# Substitutions in an antibody Fv against a Streptomyces acyl carrier protein

The target, an acyl carrier protein from Streptomyces: MSHDLVKDLVVRTAADVLGVRPEDVAQAGDLTEFSTYTSFRALDIVESLEQHLGVEVDAPDLIPHNLRRIDALCRMFRPRAESGPAQMPKEPHGV

The starting Fv, numbered sequentially along each chain: VH: QVQLVQSGAEVKKPGSSVKVSCKASGYTFSSRVMHWVRQAPGQGLEWIGYILLLFGKIEYNQKFKDKATITADESTNTAYMELSSLRSEDTAVYYCARGSGRFSYWGQGTLVTVSS VL: DIQMTQSPSTLSASVGDRVTITCSASSSIFNVHWYQQKPGKAPKLLIYTTSNLASGVPARFSGSGSGTEFTLTISSLQPDDFATYYCHQYNHPSWTFGQGTKVEVK

Folding the sequences together gives this model.
Amino acid sequence: MSHDLVKDLVVRTAADVLGVRPEDVAQAGDLTEFSTYTSFRALDIVESLEQHLGVEVDAPDLIPHNLRRIDALCRMFRPRAESGPAQMPKEPHGV
Amino acid sequence: QVQLVQSGAEVKKPGSSVKVSCKASGYTFSSRVMHWVRQAPGQGLEWIGYILLLFGKIEYNQKFKDKATITADESTNTAYMELSSLRSEDTAVYYCARGSGRFSYWGQGTLVTVSS
Amino acid sequence: DIQMTQSPSTLSASVGDRVTITCSASSSIFNVHWYQQKPGKAPKLLIYTTSNLASGVPARFSGSGSGTEFTLTISSLQPDDFATYYCHQYNHPSWTFGQGTKVEVK
């Protein structure tokens, strides 16, 4: 994964917001593993990424599953590189 | 572009109430946190509370729990803050602001003057 | 409750000066945000998460710090920078702002 700049950014941003080491975030399956995790800080991670990247994610993507997993956060922010007909099966339902 | 447009200035008598509005545009209103912040004349900023429809949450600074009531109307993309039992020390500019941990977007402010 | 104390409360400076504003927290926190406010205007987000410039903020602004001590620096003050600056913590309940630092013309 030598060119996964989005993952590097997501890991560092989550670590900064949660007050934990990036190495621990990179190895976590779920950000709720950290005692500092709250739903508010989960949104703060998203908003920090939005500010840094100059984008705003769609409201349906703002669901608990997408907010607490590094792979899901990466999917929200990485442009779809897939050339095939399949998109991610589910766009998150924000409300 | 995200915009927050607040209702106009109000002059109120002590003991009355006022409801300030904040109309949002440029994003999905229910998906983001809307805060209320006040600034008394010549003073700093003071957080009042927030509403987040996405998670069904409303929270208040304990100082304002009996003073302010925060609501929203999703059909009009409008947040409201009602101040009750107004006193002269409630004279301030009241701002709405969007953001979870940082206030990236601010309304223009609504001056509420409570004449003694 | 976390108290945020800014220093100085007022700062007189000239265009071209290096300006440093400090923000002290009563107990350890992760990060602060900085806001700029001009008279009659709403605050504007300047720096988020201690050191990141908000969109459209000139590179002469910078932030640093950790724990209980945080700084905002303007490397070469410009006419547009005369304003009041607020630090803000939200890491702990009862989110609080510093009392503000007014940067005014010398």
């Amino acid at each position: 994964m030598s060119h996964d700049l989005v993952k590097d950014l997501v890991v560092r941003t989550a670590a900064d917001v949660l007050g934990v080491r990036p190495e621990d975030v990179a190895q976590a399956g779920d950000l709720t593993e950290f005692s500092t995790y709250t739903s508010f800080r989960a949104l703060d991670i998203v908003e920090s990424l939005e500010q840094h990247l100059g984008v705003e994610v769609d409201a349906p993507d703002l669901i608990p599953h997408n907010l607490r997993r590094i792979d899901a956060l990466c999917r929200m922010f990485r442009p779809r590189a897939e050339s095939g007909p399949a998109q991610m099966p589910k766009e998150p339902h924000g409300v | 572009q995200v915009q927050l447009v607040q209702s106009g200035a109000e002059v109120k008598k002590p003991g009355s109430s006022v409801k300030v509005s904040c109309k949002a545009s440029g994003y999905t209103f229910s998906s983001r946190v809307m805060h209320w912040v006040r600034q008394a004349p010549g003073q700093g900023l003071e957080w009042i509370g927030y509403i987040l429809l996405l998670f069904g949450k409303i929270e208040y600074n304990q100082k304002f729990k009996d003073k302010a009531t925060i609501t929203a109307d999703e059909s009009t993309n409008t947040a409201y803050m009602e101040l009750s039992s107004l006193r002269s020390e409630d004279t301030a500019v009241y701002y709405c602001a969007r953001g979870s941990g940082r206030f990236s977007y601010w309304g223009q402010g609504t001056l509420v003057t409570v004449s003694s | 409750d976390i108290q945020m104390t800014q220093s100085p409360s007022t700062l007189s400076a000239s265009v071209g000066d290096r300006v440093t504003i400090t923000c002290s927290a009563s107990s350890s926190i992760f990060n602060v945000h900085w806001y700029q406010q001009k008279p009659g205007k709403a605050p504007k987000l300047l720096i988020y998460t201690t050191s990141n410039l908000a969109s459209g903020v000139p590179a002469r602004f910078s932030g640093s710090g950790s724990g209980t001590e945080f700084t905002l620096t303007i490397s070469s003050l410009q006419p547009d920078d005369f304003a009041t600056y607020y630090c803000h913590q939200y890491n702990h309940p009862s989110w609080t702002f510093g009392q503000g630092t007014k940067v005014e013309v010398k």

All structures and binding outcomes here were predicted by computation, and none was measured.

Trial 1. VH p.Arg102Glu, in CDR-H3, scored level with the starting design and was dropped. Arginine had formed a salt bridge with target Asp44 and hydrogen bonds to Ser48 and the Glu47 backbone. Glutamate kept only the Ser48 bond and put a negative charge beside Asp44. A new salt bridge from VH Arg32 to target Glu56 may have compensated.

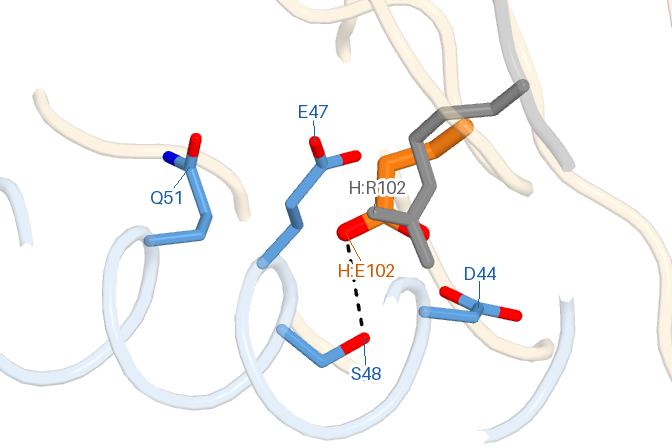
VH p.Arg102Glu, with the old side chain in gray, the new one in orange, and target Asp44, Glu47, Ser48 and Gln51 in blue. Dashes in these pictures mark polar contacts in a single prediction; a bond that most other predictions lack is treated as absent in the text.

Trial 2. VH p.Arg32Leu, in CDR-H1, brought a large predicted loss. Arginine had paired with target Glu47 and Glu50, on one helical face, and hydrogen-bonded to the Val57 backbone. Leucine can do neither, which suggested that these interactions anchored the Fv, although the variant could not be placed reliably on the target.

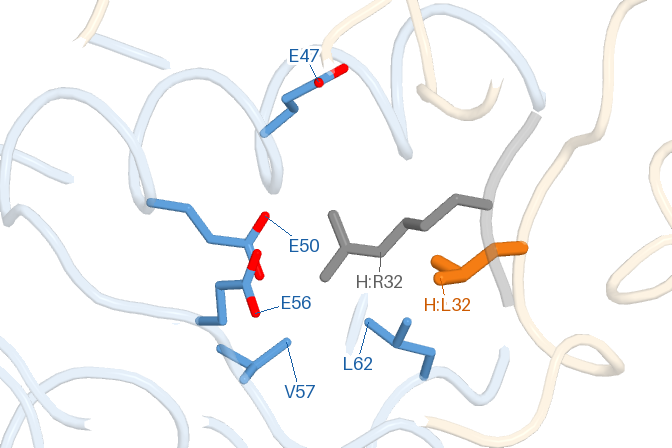
VH p.Arg32Leu with target Glu47, Glu50, Glu56, Val57 and Leu62.

Trial 3. VL p.Phe30Tyr, in CDR-L1, made no appreciable difference to the prediction and was not kept. Both rings lay against target Gly19, Thr36 and Arg41, and the added hydroxyl found no hydrogen-bond partner there.

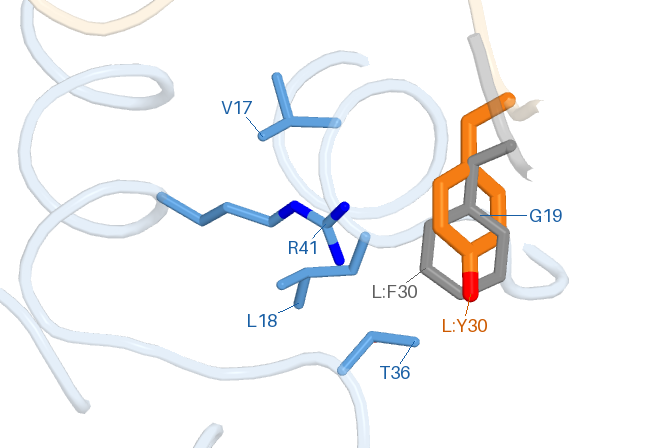
VL p.Phe30Tyr with target Val17, Leu18, Gly19, Thr36 and Arg41.

Trial 4. VL p.Tyr90Val, in CDR-L3, gave a predicted gain and became the running best. Tyrosine had pressed against target Asp44 and hydrogen-bonded to it, whereas valine only grazed Arg41. VH Ser100 came to rest against Asp44 but lost two hydrogen bonds, and VH Ser31 left target Ala59. Removing the ring may have let CDR-H3 settle differently, but the contacts alone did not explain the gain.

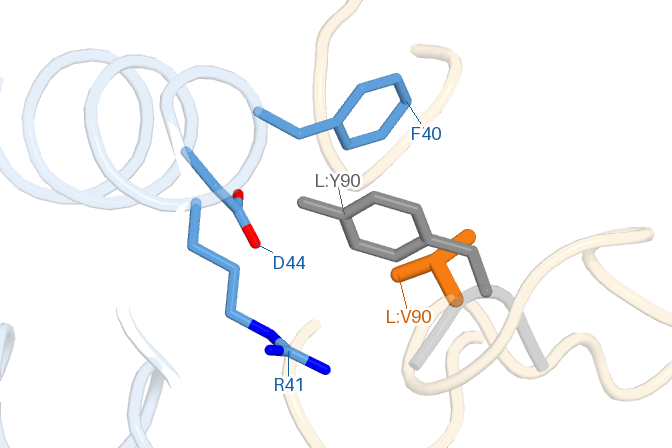
VL p.Tyr90Val with target Phe40, Arg41 and Asp44.

Trial 5. VH p.Arg98Tyr, at the base of CDR-H3, scored below the running best. Arginine had formed a salt bridge with Glu56 in a target loop, while the neutral tyrosine made no lasting contact. Losing that charge pair probably outweighed the hydrogen bond that VH Ser100 regained with target Glu47.

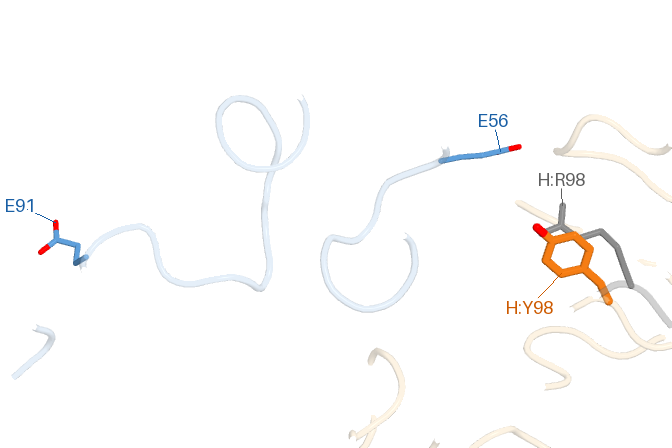
VH p.Arg98Tyr with target Glu56 and Glu91.

Trial 6. VH p.Ser100Ala, in CDR-H3, was expected to enhance affinity and was carried forward. Alanine gave up serine's hydrogen bond to the target Phe40 backbone, but still sat against Leu43 and Asp44 and kept the main-chain bond to Glu47. VL Tyr48 also gained a hydrogen bond to target His52. A methyl group plausibly suited the spot beside Leu43 better than a hydroxyl, which is costly to strip of water.

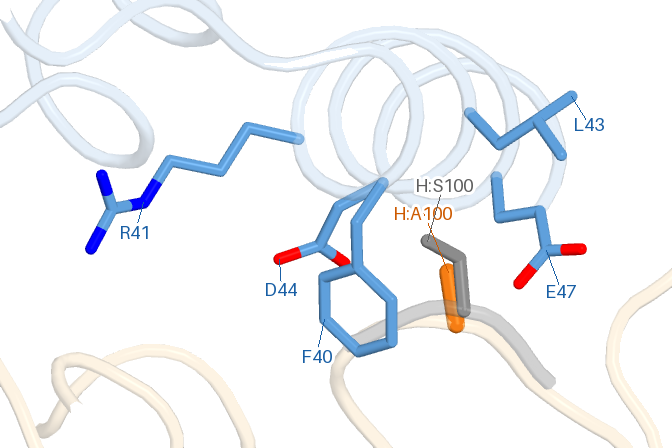
VH p.Ser100Ala with target Phe40, Arg41, Leu43, Asp44 and Glu47.

Trial 7. VL p.Phe30Val produced a predicted loss. The CDR-L1 ring had covered target Leu18, Gly19 and Thr36, and the shorter valine only skimmed these and their neighbors. VH Gly101 also lost its backbone hydrogen bond to target Asp44. In this setting, valine seemed too small to fill the space.

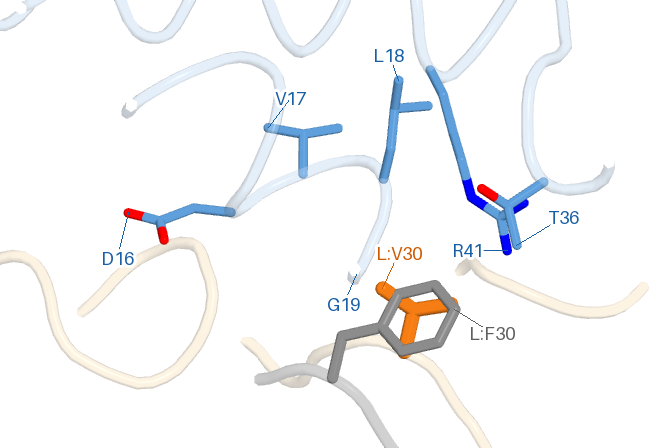
VL p.Phe30Val with target Asp16, Val17, Leu18, Gly19, Thr36 and Arg41.

Trial 8. VH p.Arg32His, p.Phe55Gln, p.Ala100Tyr and p.Arg102Lys together scored far below the running best. His32 lost arginine's salt bridges and scarcely reached target Glu47. In CDR-H2, Gln55 traded nonpolar contact with target Leu43 and Leu67 for a hydrogen bond to Ser39. Tyr100 spread onto target Phe40, and Lys102 kept the Asp44 salt bridge but lost the bonds to the target backbone. VH Arg98 also parted from target Glu56. Trial 2 made position 32 a suspect, but no single substitution could be blamed.

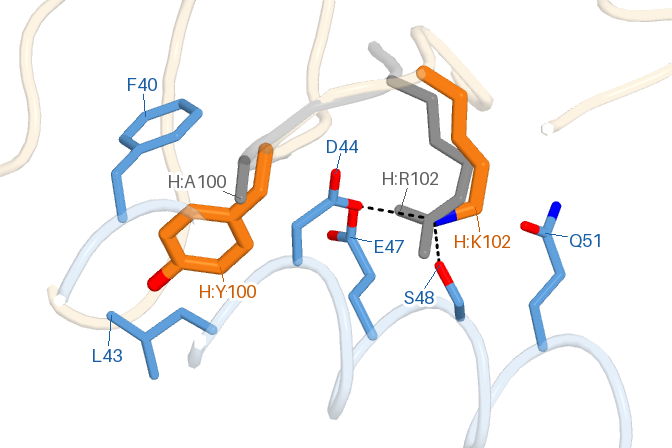
VH p.Ala100Tyr and p.Arg102Lys with target Phe40, Leu43, Asp44, Glu47, Ser48 and Gln51.

Trial 9. VH p.Leu52Phe, p.Phe55Trp and p.Gly101Thr, combined with VL p.Phe30Val, yielded a predicted gain, and all four entered the running best. In CDR-H2, Phe52 stayed against target Leu43, while Trp55 kept the contacts with Ser39, Leu43 and Leu67 and added a hydrogen bond to the Leu62 backbone. In CDR-H3, Thr101 supplied what glycine could not: side-chain contact with target Phe40 and a further hydrogen bond to Asp44. VL Val30 now met target Thr36 and Arg41, and VL Asn31, Thr49 and Asn52 made new contacts with Asp16 and Val17, though VH Arg32 lost its bridge to Glu47. The credit belonged to the set. Valine had scored lower alone, so it either fitted the altered pose or was offset by the others.

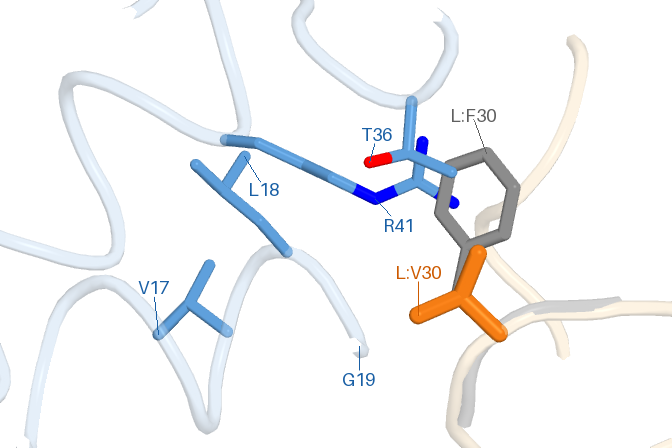
VL p.Phe30Val with target Val17, Leu18, Gly19, Thr36 and Arg41, the old binder laid onto the new pose.

Trial 10. VH p.Arg32Asn was expected to reduce affinity. The short, neutral asparagine lost the salt bridge to target Glu50 and held no other contact. The bridges from VH Arg98 to target Glu56 and from VH Arg102 to Asp44 also disappeared. As with leucine and histidine, the likely deficit was a long, positively charged side chain.

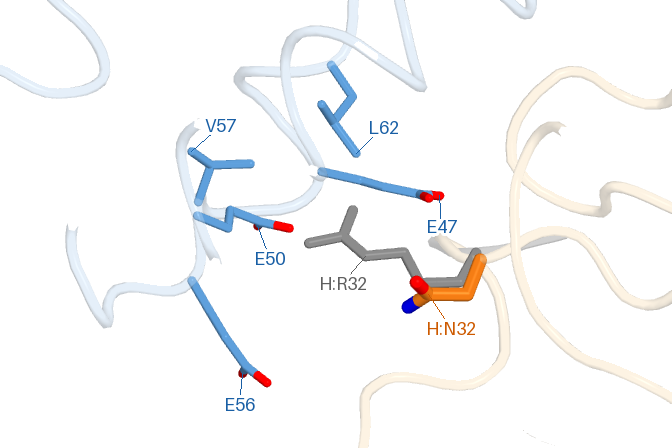
VH p.Arg32Asn with target Glu47, Glu50, Glu56, Val57 and Leu62.

Trial 11. VH p.Leu54Phe with VL p.Val30His, p.Tyr48Trp and p.Leu53Val scored below the running best. Phe54 extended the CDR-H2 contact from target Leu62 to Ile63, and the framework Trp48 spread from target Gln51 to Ser48 and His52. His30 left target Thr36 and Arg41 for Gly19, while Val53 in CDR-L2 lost a faint contact with Gln51. VH Thr101 and Arg102 each lost a hydrogen bond to target Asp44, and VL Asn31 lost one to Val17. The larger rings may have disturbed these bonds, but their effects could not be separated.

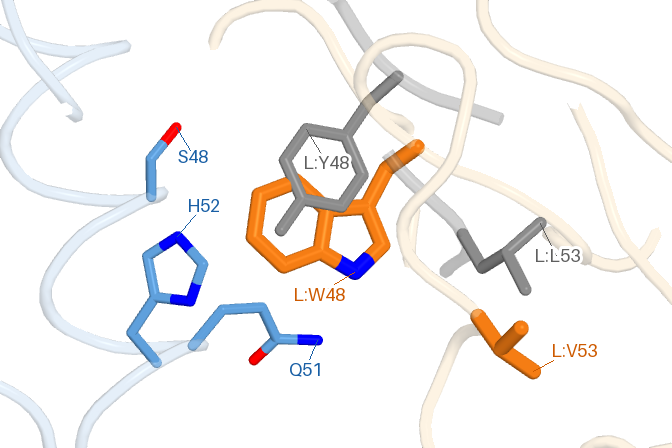
VL p.Tyr48Trp and p.Leu53Val with target Ser48, Gln51 and His52.

Trial 12. VL p.Asn91Thr, in CDR-L3, left predicted affinity about unchanged and was not adopted. Threonine preserved asparagine's hydrogen bond to target Arg41, so either small polar residue seemed adequate. VL Asn31 lost its bond to the target Asp16 backbone without evident cost.

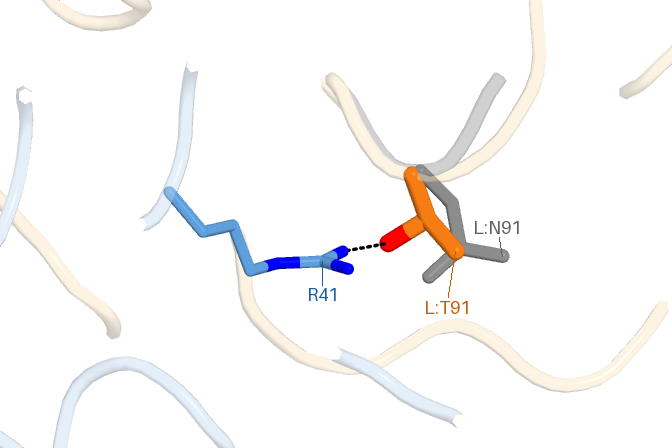
VL p.Asn91Thr with target Arg41.

Trial 13. VH p.Val33Pro, in CDR-H1, scored on a par with the running best, which stood. Proline kept valine's nonpolar contact with target Phe40 and also reached Leu43, while VH Trp55 lost contact with that leucine. VH Arg32 regained target Glu47 and VH Phe52 met Phe40, yet the rearrangement brought no net benefit.

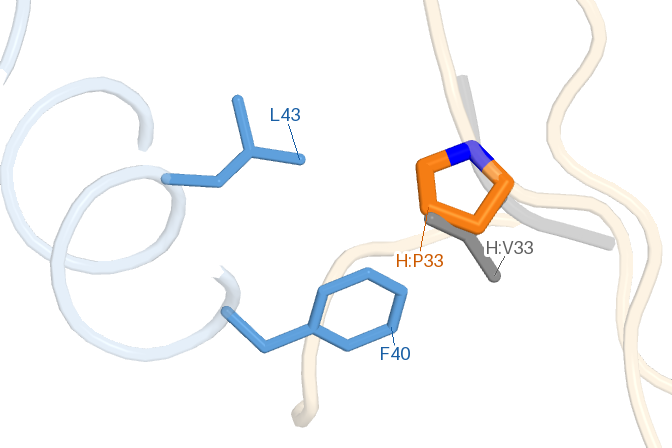
VH p.Val33Pro with target Phe40 and Leu43.

Trial 14. VL p.His92Asn, in CDR-L3, was neutral in the prediction and was set aside. Neither side chain engaged the target consistently, which probably explained the indifference.

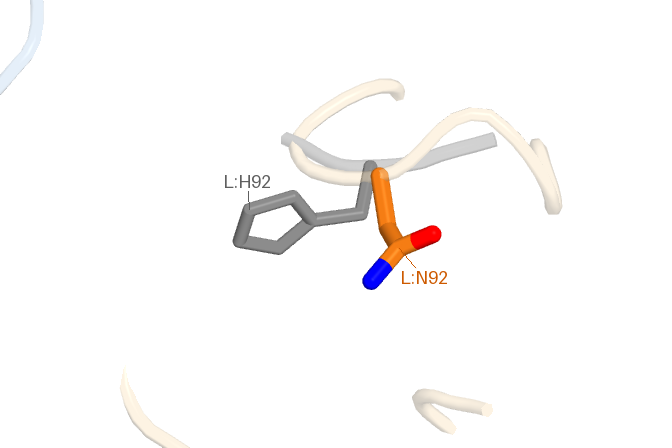
VL p.His92Asn, with no target residue close enough to be drawn.

Trial 15. For VH p.Met34Ile, in CDR-H1, the prediction showed neither gain nor loss, and methionine stayed. The substitution exchanged one hydrophobic residue for another at a position where neither held contact with the target.

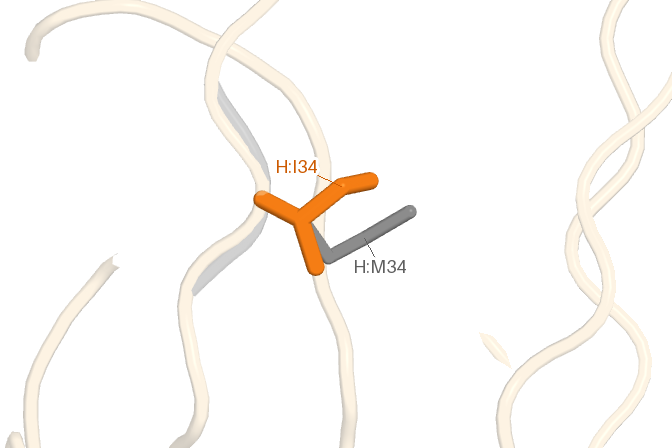
VH p.Met34Ile, with no target residue near enough to show.

The best design overall came from trial 9 and scored far above the start, with a confidently predicted interface. It carried VH p.Leu52Phe, p.Phe55Trp, p.Ser100Ala and p.Gly101Thr, and VL p.Phe30Val and p.Tyr90Val.

Its sequence: VH: QVQLVQSGAEVKKPGSSVKVSCKASGYTFSSRVMHWVRQAPGQGLEWIGYIFLLWGKIEYNQKFKDKATITADESTNTAYMELSSLRSEDTAVYYCARGATRFSYWGQGTLVTVSS VL: DIQMTQSPSTLSASVGDRVTITCSASSSIVNVHWYQQKPGKAPKLLIYTTSNLASGVPARFSGSGSGTEFTLTISSLQPDDFATYYCHQVNHPSWTFGQGTKVEVK

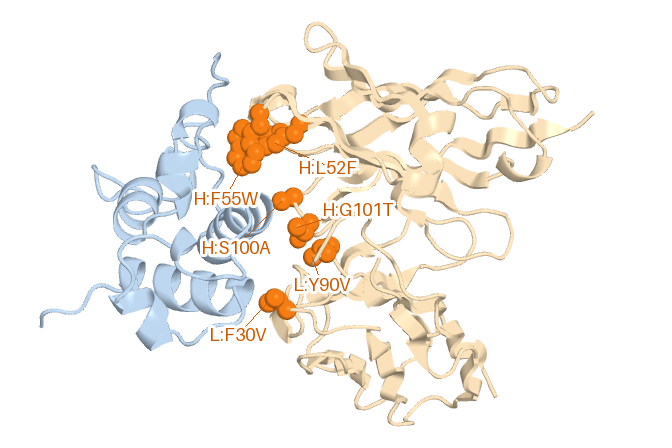
The whole final complex, with the target in pale blue, the binder in pale orange and side chains differing from the start as orange spheres.

Against this target, the predictions favored arginine at VH 32 and VH 98, facing acidic Glu50 and Glu56; every replacement tried at either position scored lower. VH Arg102 paired with target Asp44 but tolerated charge reversal in the starting design. The favored design covered target Phe40 with VH Val33, Tyr50 and Thr101 and VL Trp95, and covered Leu43 with VH Phe52, Trp55 and Ala100. Around target Asp44, the predictions preferred small side chains at VH 100 and VL 90, with threonine at VH 101 supported only as part of a set. At the edge, small polar residues at VL 31, 52 and 91 hydrogen-bonded to target Asp16, Val17 and Arg41.

The predictions argued against removing either anchoring arginine, shrinking VL Phe30 on its own, or assuming that a larger ring with more contacts would score higher.